Target, Nmd3 N-terminal domain-containing protein: MSKSTHFNNPKYFEAIIQLRPYNQEVFEFIEKQIQNKNNQEYFISKIEELKTGIDIYFSSQRYARTLGQLLKRKFPKGELLITKKMHTRDRMTDRELSRATVLFRLKKKRDDVKEE

Starting nanobody: QVQLVESGGGVVQPGRSLRLSCAASGFTFRIINRGWYRQAPGKQRELVASILLEGPNINYADSVKGRFTISRDNSKNTMYLQMNSLKPEDTAVYYCATKVLDRSRFITYWGQGTQVTVSS

Modelled complex:
Amino acid sequence: MSKSTHFNNPKYFEAIIQLRPYNQEVFEFIEKQIQNKNNQEYFISKIEELKTGIDIYFSSQRYARTLGQLLKRKFPKGELLITKKMHTRDRMTDRELSRATVLFRLKKKRDDVKEE
Amino acid sequence: QVQLVESGGGVVQPGRSLRLSCAASGFTFRIINRGWYRQAPGKQRELVASILLEGPNINYADSVKGRFTISRDNSKNTMYLQMNSLKPEDTAVYYCATKVLDRSRFITYWGQGTQVTVSS
């Protein structure tokens, strides 16, 4: 069963939330949303720190996309971009897989680039 | 059982330095964030400095940038806050905090706090 296979693979993921750049207020908002949704429909398989920001790997694509929409609502000046890559079949499980990237980007103010 | 124990607080004159330590033990979950917070009487607790994962993402409150440095020593499970050029407005109880990931949620553990007093 897919739930059993996914829970036994702690590295499994269906989506990546990408925060660019790292912003503590944005990250804390995500933390609060996760704490308010104490269910067993997802887990976080990995958090990866990058020079440009943070990637958060979610086992549930639906949950990650919902978080992206909440981010845009809470921080409307940010840019939300959701892309999806389809995989026809996962040979290990003989199942169709798709993965999403949920990019949330805070832009620099125009004043920071005004001198050009 | 997770325990965080702060030390290194005290009373100092403006312009002096202090180094706070936070010894950690008993962690069984993945550590996501380590940080220092402070609370002055009658005010809300505020972030001073934090380290995300292993770095390089370190965040400082604007009021302490250039004066305070957060660091850690993994061999001792200890986090530090070097506080230079101390000002009276830095007077507060300082708390260390460690945030861990429990599969699907974040949990924050707090120390008991250490008093820092900067007075002329």

All structures and binding effects described here were predicted by computation, and none was measured experimentally.

## Design 1

Variant R30E/P56I, modelled against the target, gained affinity over its parent, the starting nanobody. In CDR2, P56 had rested against target E49, whereas I56 also reached target L50 and K51 and formed a backbone hydrogen bond to E49. Binder position 30, in CDR1, remained peripheral. Replacing proline frees a backbone NH, which may have helped, but the changes were not separated. Both were carried forward.

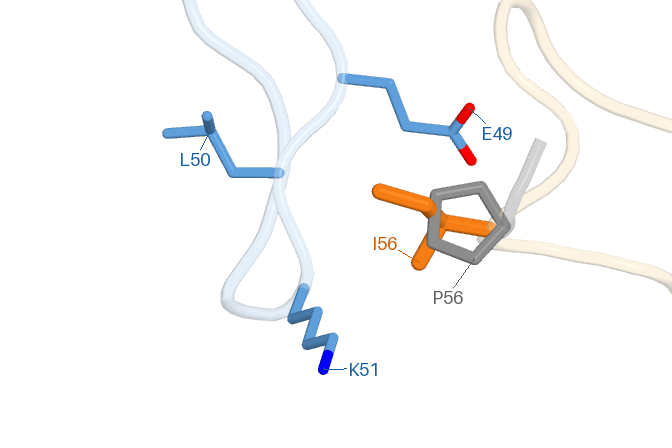
P56I beside target E49, L50 and K51, with the old side chain gray, the new one orange and target residues blue. Dashes in these pictures mark polar contacts in a single prediction; the text goes by what most predictions agree on, which may be fewer bonds.

## Design 2

The prediction for L52F/L53G was improved binding. In CDR2, F52 kept the leucine's contacts with target Y22, F27, E49 and I54 and added I47, while G53 gave up packing against target I47 and E49. An aromatic ring plausibly suited this largely hydrophobic patch, and a smaller neighbour may have let it settle. This design became the parent.

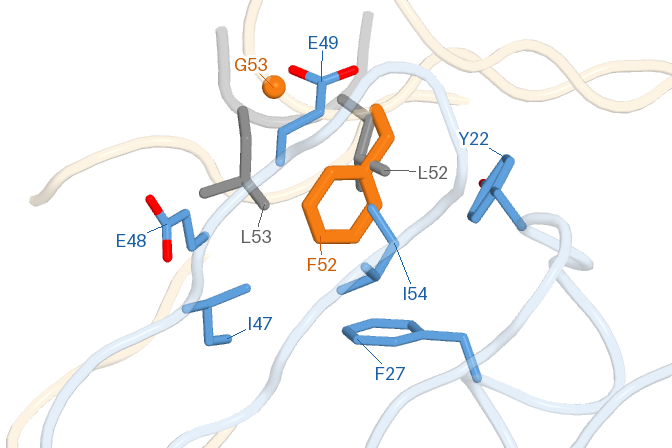
L52F and L53G with target Y22, F27, I47, E49 and I54.

## Design 3

The E30R variant showed reduced binding in the model. Neither residue at binder position 30 held a steady target contact. The hydrogen bond from binder S50 to target Y22 disappeared, but nothing at the changed site explained the loss. The parent kept E30.

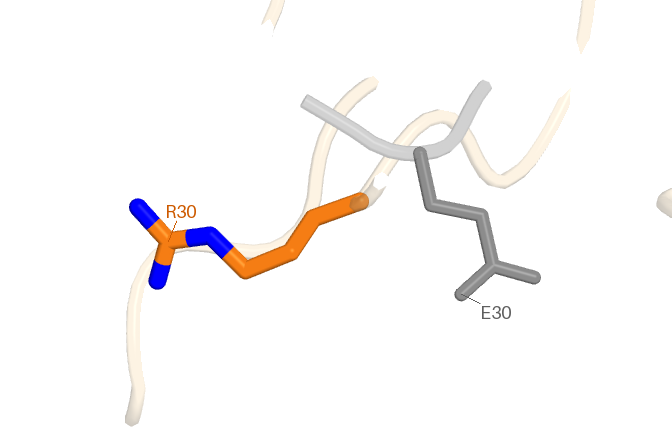
E30R, with no target residue near enough to draw.

## Design 4

Variant F52M/F106P had about the same computed affinity as the parent. M52 lost the ring's contacts with target F27, I47 and I54. In CDR3, P106 lost target F27 and I47 along with a backbone hydrogen bond to Q35. New packing elsewhere, including binder K99 against target F27, may have compensated. Neither change was kept.

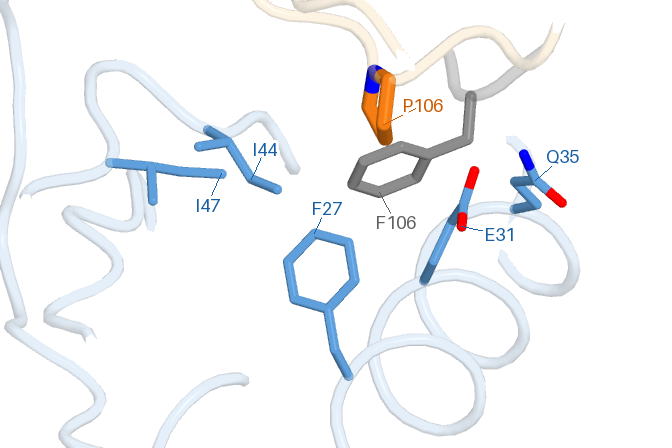
F106P with target F27, E31, Q35, I44 and I47.

## Design 5

For F106I, the model predicted improved binding. Like phenylalanine, isoleucine lay against target F27, E31, I44 and I47 and kept the backbone bond to Q35. Nearby, binder S104 gained a main-chain hydrogen bond with the backbone of target I44. The smaller branched side chain may have let CDR3 sit closer while covering the same surface. I106 entered the parent.

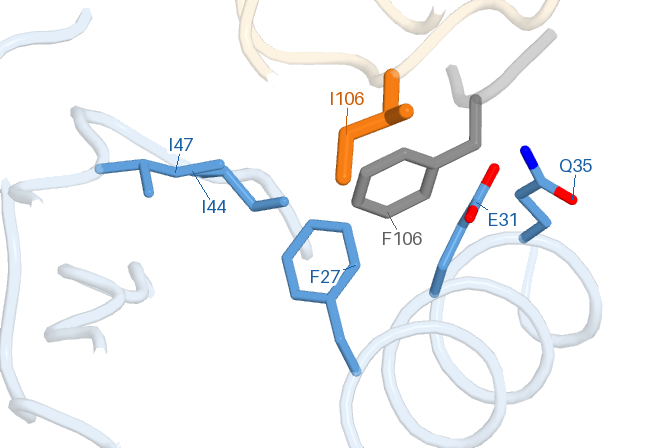
F106I among target F27, E31, Q35, I44 and I47.

## Design 6

The N59T/T108R variant showed greatly reduced predicted binding. In CDR2, N59 had lain along target Y22, N23 and Q24 and hydrogen-bonded to the Q24 backbone, whereas the shorter threonine only grazed this stretch. In CDR3, R108 lost the threonine's hydrogen bond to target E31 and scarcely reached E28. Either loss could have been costly, and the parent stayed.

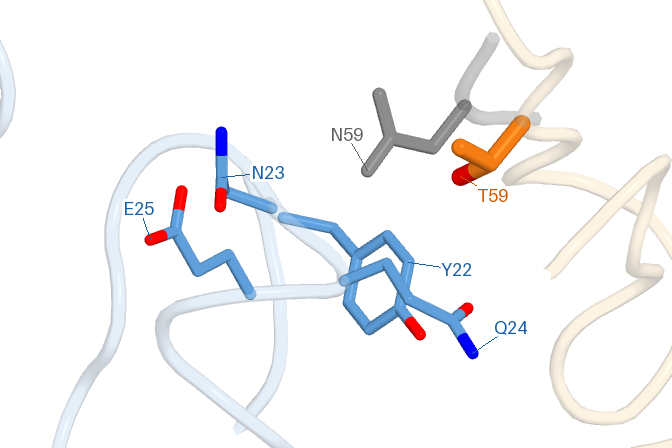
N59T beside target Y22, N23, Q24 and E25.

## Design 7

Variant E30R/I56L, modelled against the target, showed essentially no change in affinity. Binder R30 made no stable contact. L56 kept the isoleucine's interactions with target E49 and K51 and added L50. Since E30R alone had been unfavorable in an earlier parent, leucine may have offset it. The pair was not adopted.

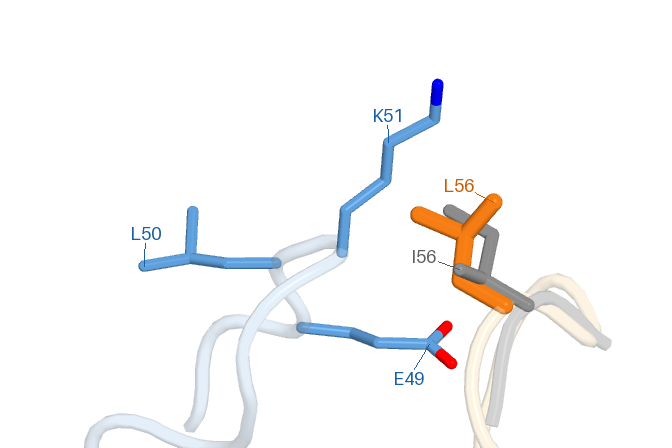
I56L beside target E49, L50 and K51.

## Design 8

The prediction for S50N/G55K was severely impaired binding. Both CDR2 changes added hydrogen bonds, from N50 to target Q24 and from the K55 backbone to target E49. However, binder K99 lost its salt bridge to target E28, and binder I56 and N59 lost some packing. The local gains apparently came at the expense of the wider fit, and both changes were dropped.

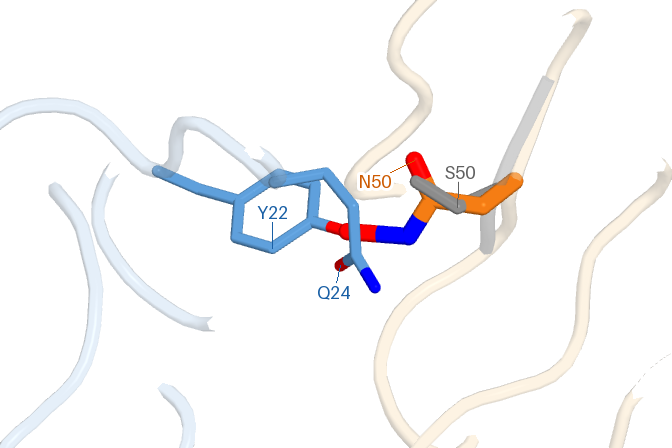
S50N with target Y22 and Q24.

## Design 9

The F52N/G53Y/R103H/I106L variant showed much weaker binding in the model. N52 hydrogen-bonded to target E49 but abandoned Y22, F27, I47 and I54. Binder positions 53 and 103 still made little or no contact, and L106 reproduced the isoleucine's contacts. Placing a small polar residue over the hydrophobic patch was the likeliest cause, though it was not isolated. The parent was retained.

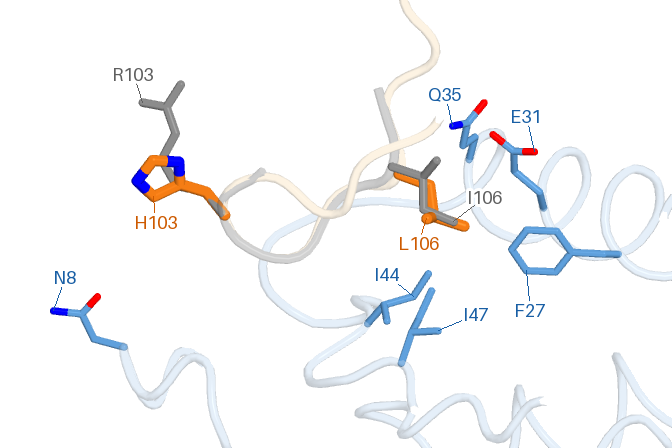
I106L and R103H with target N8, F27, E31, Q35, I44 and I47.

## Design 10

Variant S50N, modelled on its own, lost affinity. Asparagine kept the serine's hydrogen bond to target Y22 and added another to Q24, but binder N33 lost its bond to target Y22, and binder Y37 and I106 lost some packing. The larger side chain probably disturbed its neighbours. The loss was milder than in design 8, suggesting that G55K had added a cost there. S50 stayed.

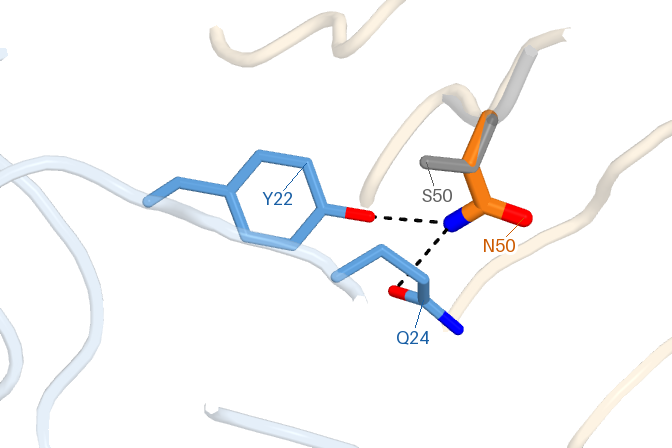
S50N next to target Y22 and Q24.

## Design 11

For S50Y/R103Y, the model predicted strongly impaired binding. Y50 touched target Y22 but lacked the serine's hydrogen bond to it, and both Y50 and binder N59 lost contact with target Q24. In CDR3, Y103 merely brushed target I44, where arginine had had no steady partner. Crowding at binder position 50 was a plausible cause. Neither change was kept.

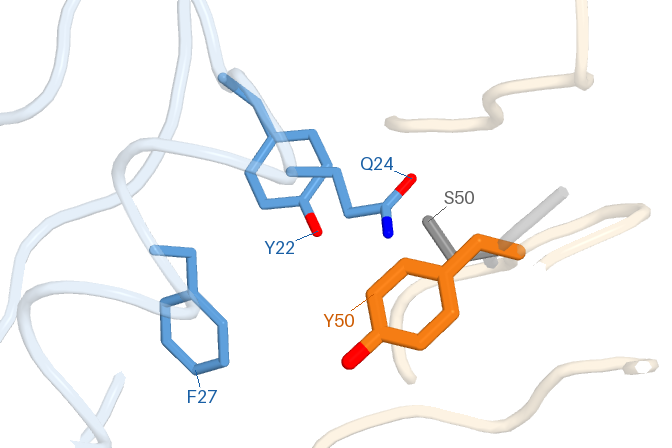
S50Y with target Y22, Q24 and F27.

## Design 12

The E30R/I56L/S104G/I107Y variant showed improved predicted binding. G104 gave up the serine's contact with target F43 and its side-chain hydrogen bond to I44, but preserved the backbone pairing with I44. Binder L56 matched the isoleucine's contacts, and positions 30 and 107 had no steady partner before or after.

Because E30R/I56L had been neutral in the same parent, the gain probably involved S104G, I107Y or both. The contacts did not clearly explain it, although glycine may have eased the CDR3 conformation. All four changes passed into the parent.

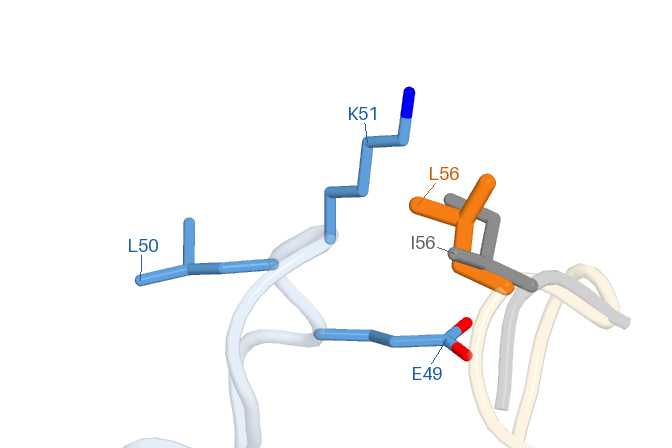
I56L with target E49, L50 and K51.

## Design 13

Variant S50I/L56H/G104I/R105S had a large loss in computed affinity. I50 could not supply the serine's hydrogen bond to target Y22. I104 touched target P10 and F43 but lost the backbone pairing with I44, and S105 lost the arginine's contact with target Q35. H56 kept the leucine's contacts. The new hydrophobic packing apparently did not make up for the lost polar interactions, and the parent stood.

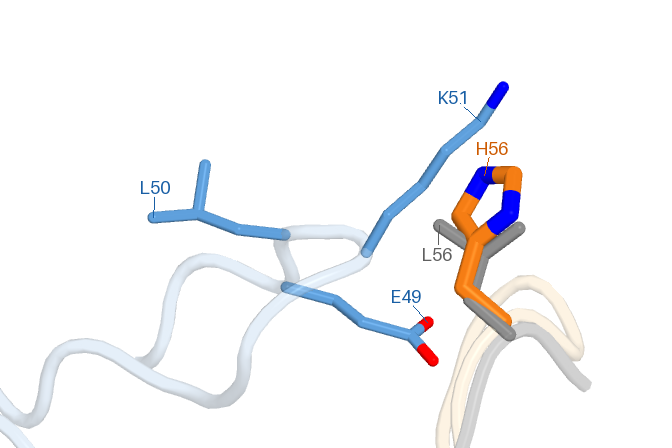
L56H beside target E49, L50 and K51.

## Design 14

The prediction for S50R/L56H/G104F/R105Y was greatly impaired binding. The nanobody shifted on the target, with R50 leaving target Y22 and Q24 for a salt bridge to E28. F104 and Y105 traded target I44 and Q35 for a surface including P10, N38 and N39, while H56 kept the leucine's contacts and added target L50. Binder N33 also lost its hydrogen bonds to target Y22 and Q24. The bulkier residues may have forced a poorer placement, and the changes were discarded.

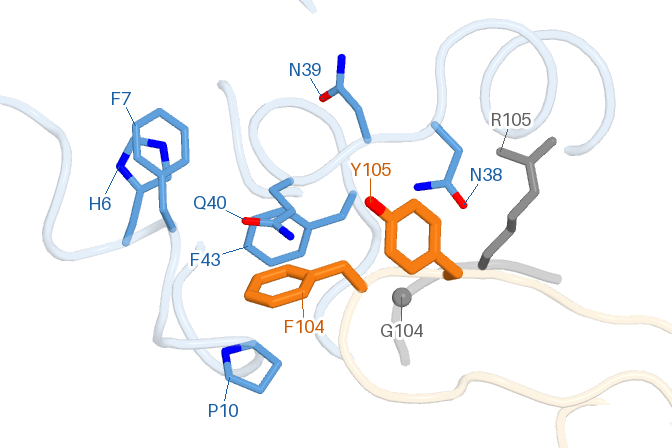
G104F and R105Y with target H6, F7, P10, N38, N39, Q40 and F43.

## Design 15

The S50V/G55E/N57T/G104I variant showed sharply reduced binding in the model. In CDR2, N57 had hydrogen-bonded to target E49 and the L50 backbone, but threonine kept only the contact with Y22. V50 lost the bond to target Y22, and I104 again lost the pairing with target I44. E55 hardly touched target E49, though it brought a like charge nearby. The cost could not be assigned to any one change, and none was kept.

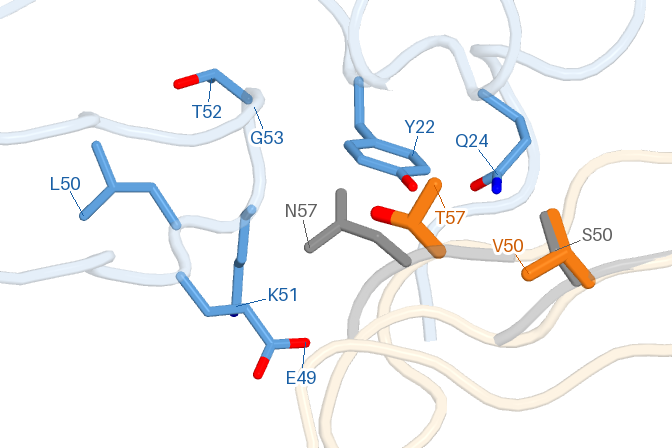
N57T and S50V with target Y22, Q24 and E49 through G53.

## Design 16

Variant R105E/T108R, modelled against the target, showed a large loss in affinity. E105 lost the arginine's contact with target Q35. R108 exchanged the threonine's hydrogen bond to target E31 for a salt bridge with E28, while binder K99 lost its packing against target F27 and E28. R108 may have competed with K99 at this acidic helix, so a complementary charge was no guarantee of a gain. The parent was unchanged.

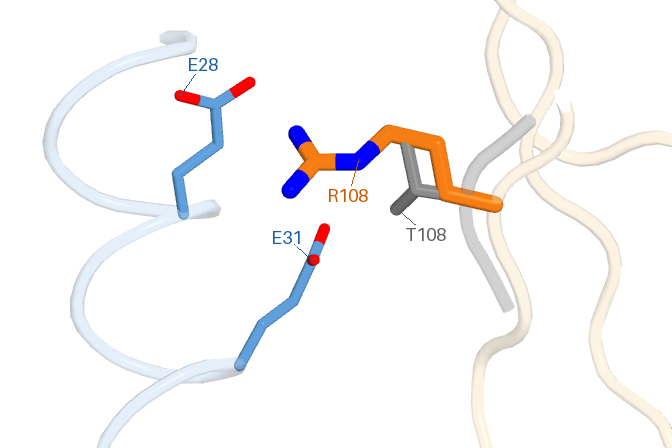
T108R with target E28 and E31.

## Design 17

For L56N/N57V/K99H/L101Y, the model predicted severely impaired binding. N56 and V57 lost the hydrogen bonds their predecessors had made along target E49 and L50. In CDR3, H99 replaced the lysine's salt bridges to target E28 and E31 with a hydrogen bond to E31, as might be expected of a shorter, mostly neutral residue. Y101 kept the leucine's contact with target I44 and added a bond to its backbone, apparently too little to compensate. The parent stayed.

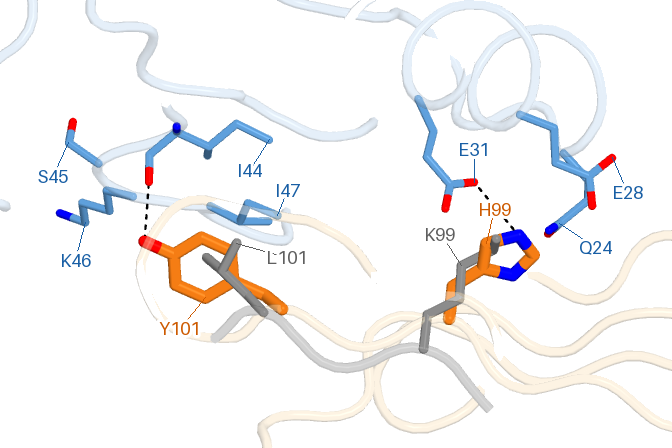
K99H and L101Y with target Q24, E28, E31 and I44 through I47.

## Design 18

The G53R/L56H/N57E/I106N variant showed far weaker predicted binding. The model could not place it reliably, so its contacts could not be interpreted. In the parent's arrangement, E57 would have faced the like charge of target E49, and N106 would have put a polar group against target F27 and I44, but these explanations remained conjecture. The changes were not adopted.

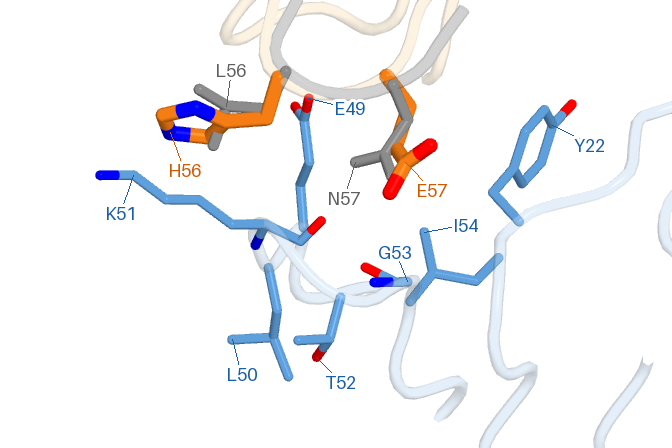
N57E and L56H with target Y22 and E49 through I54.

## What the predictions favored

The best design overall was design 12: QVQLVESGGGVVQPGRSLRLSCAASGFTFRIINRGWYRQAPGKQRELVASIFGEGLNINYADSVKGRFTISRDNSKNTMYLQMNSLKPEDTAVYYCATKVLDRGRIYTYWGQGTQVTVSS

It differed from the start by L52F, L53G, P56L, S104G, F106I and I107Y, with position 30 restored to arginine. Its predicted binding was far better than the starting nanobody's, and its interface was modelled with confidence.

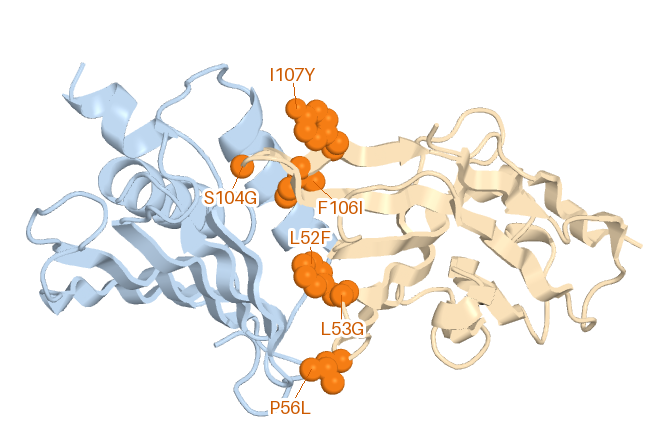
The final complex, with the target pale blue, the binder pale orange and side chains that differ from the start as orange spheres.

In CDR2, the predictions favored a large hydrophobic residue at binder position 52, best seen as phenylalanine beside G53, covering target Y22, F27, I47 and I54. Leucine or isoleucine at binder position 56, together with the amide of N57, held the target strand around E49. Target Y22 and Q24 were served by compact hydrogen-bonding residues, binder N33, S50 and N59, with support from framework Y37.

In CDR3, they favored the positive charge of K99 facing target E28 and E31, with the small, polar T108 also bonding to target E31. Binder L101 and I106 supplied aliphatic packing around target I44, G104 preserved the backbone pairing with that residue, and binder R105 lay against target Q35.

The predictions argued against enlarging binder S50, since every design that did so fared worse, although only asparagine was tested alone. Combined changes also warned against a polar residue at binder position 52, replacement of N57 or K99, bulk at 104 and arginine at 108. Added hydrogen bonds or salt bridges were generally not favored when they came at the cost of the existing network.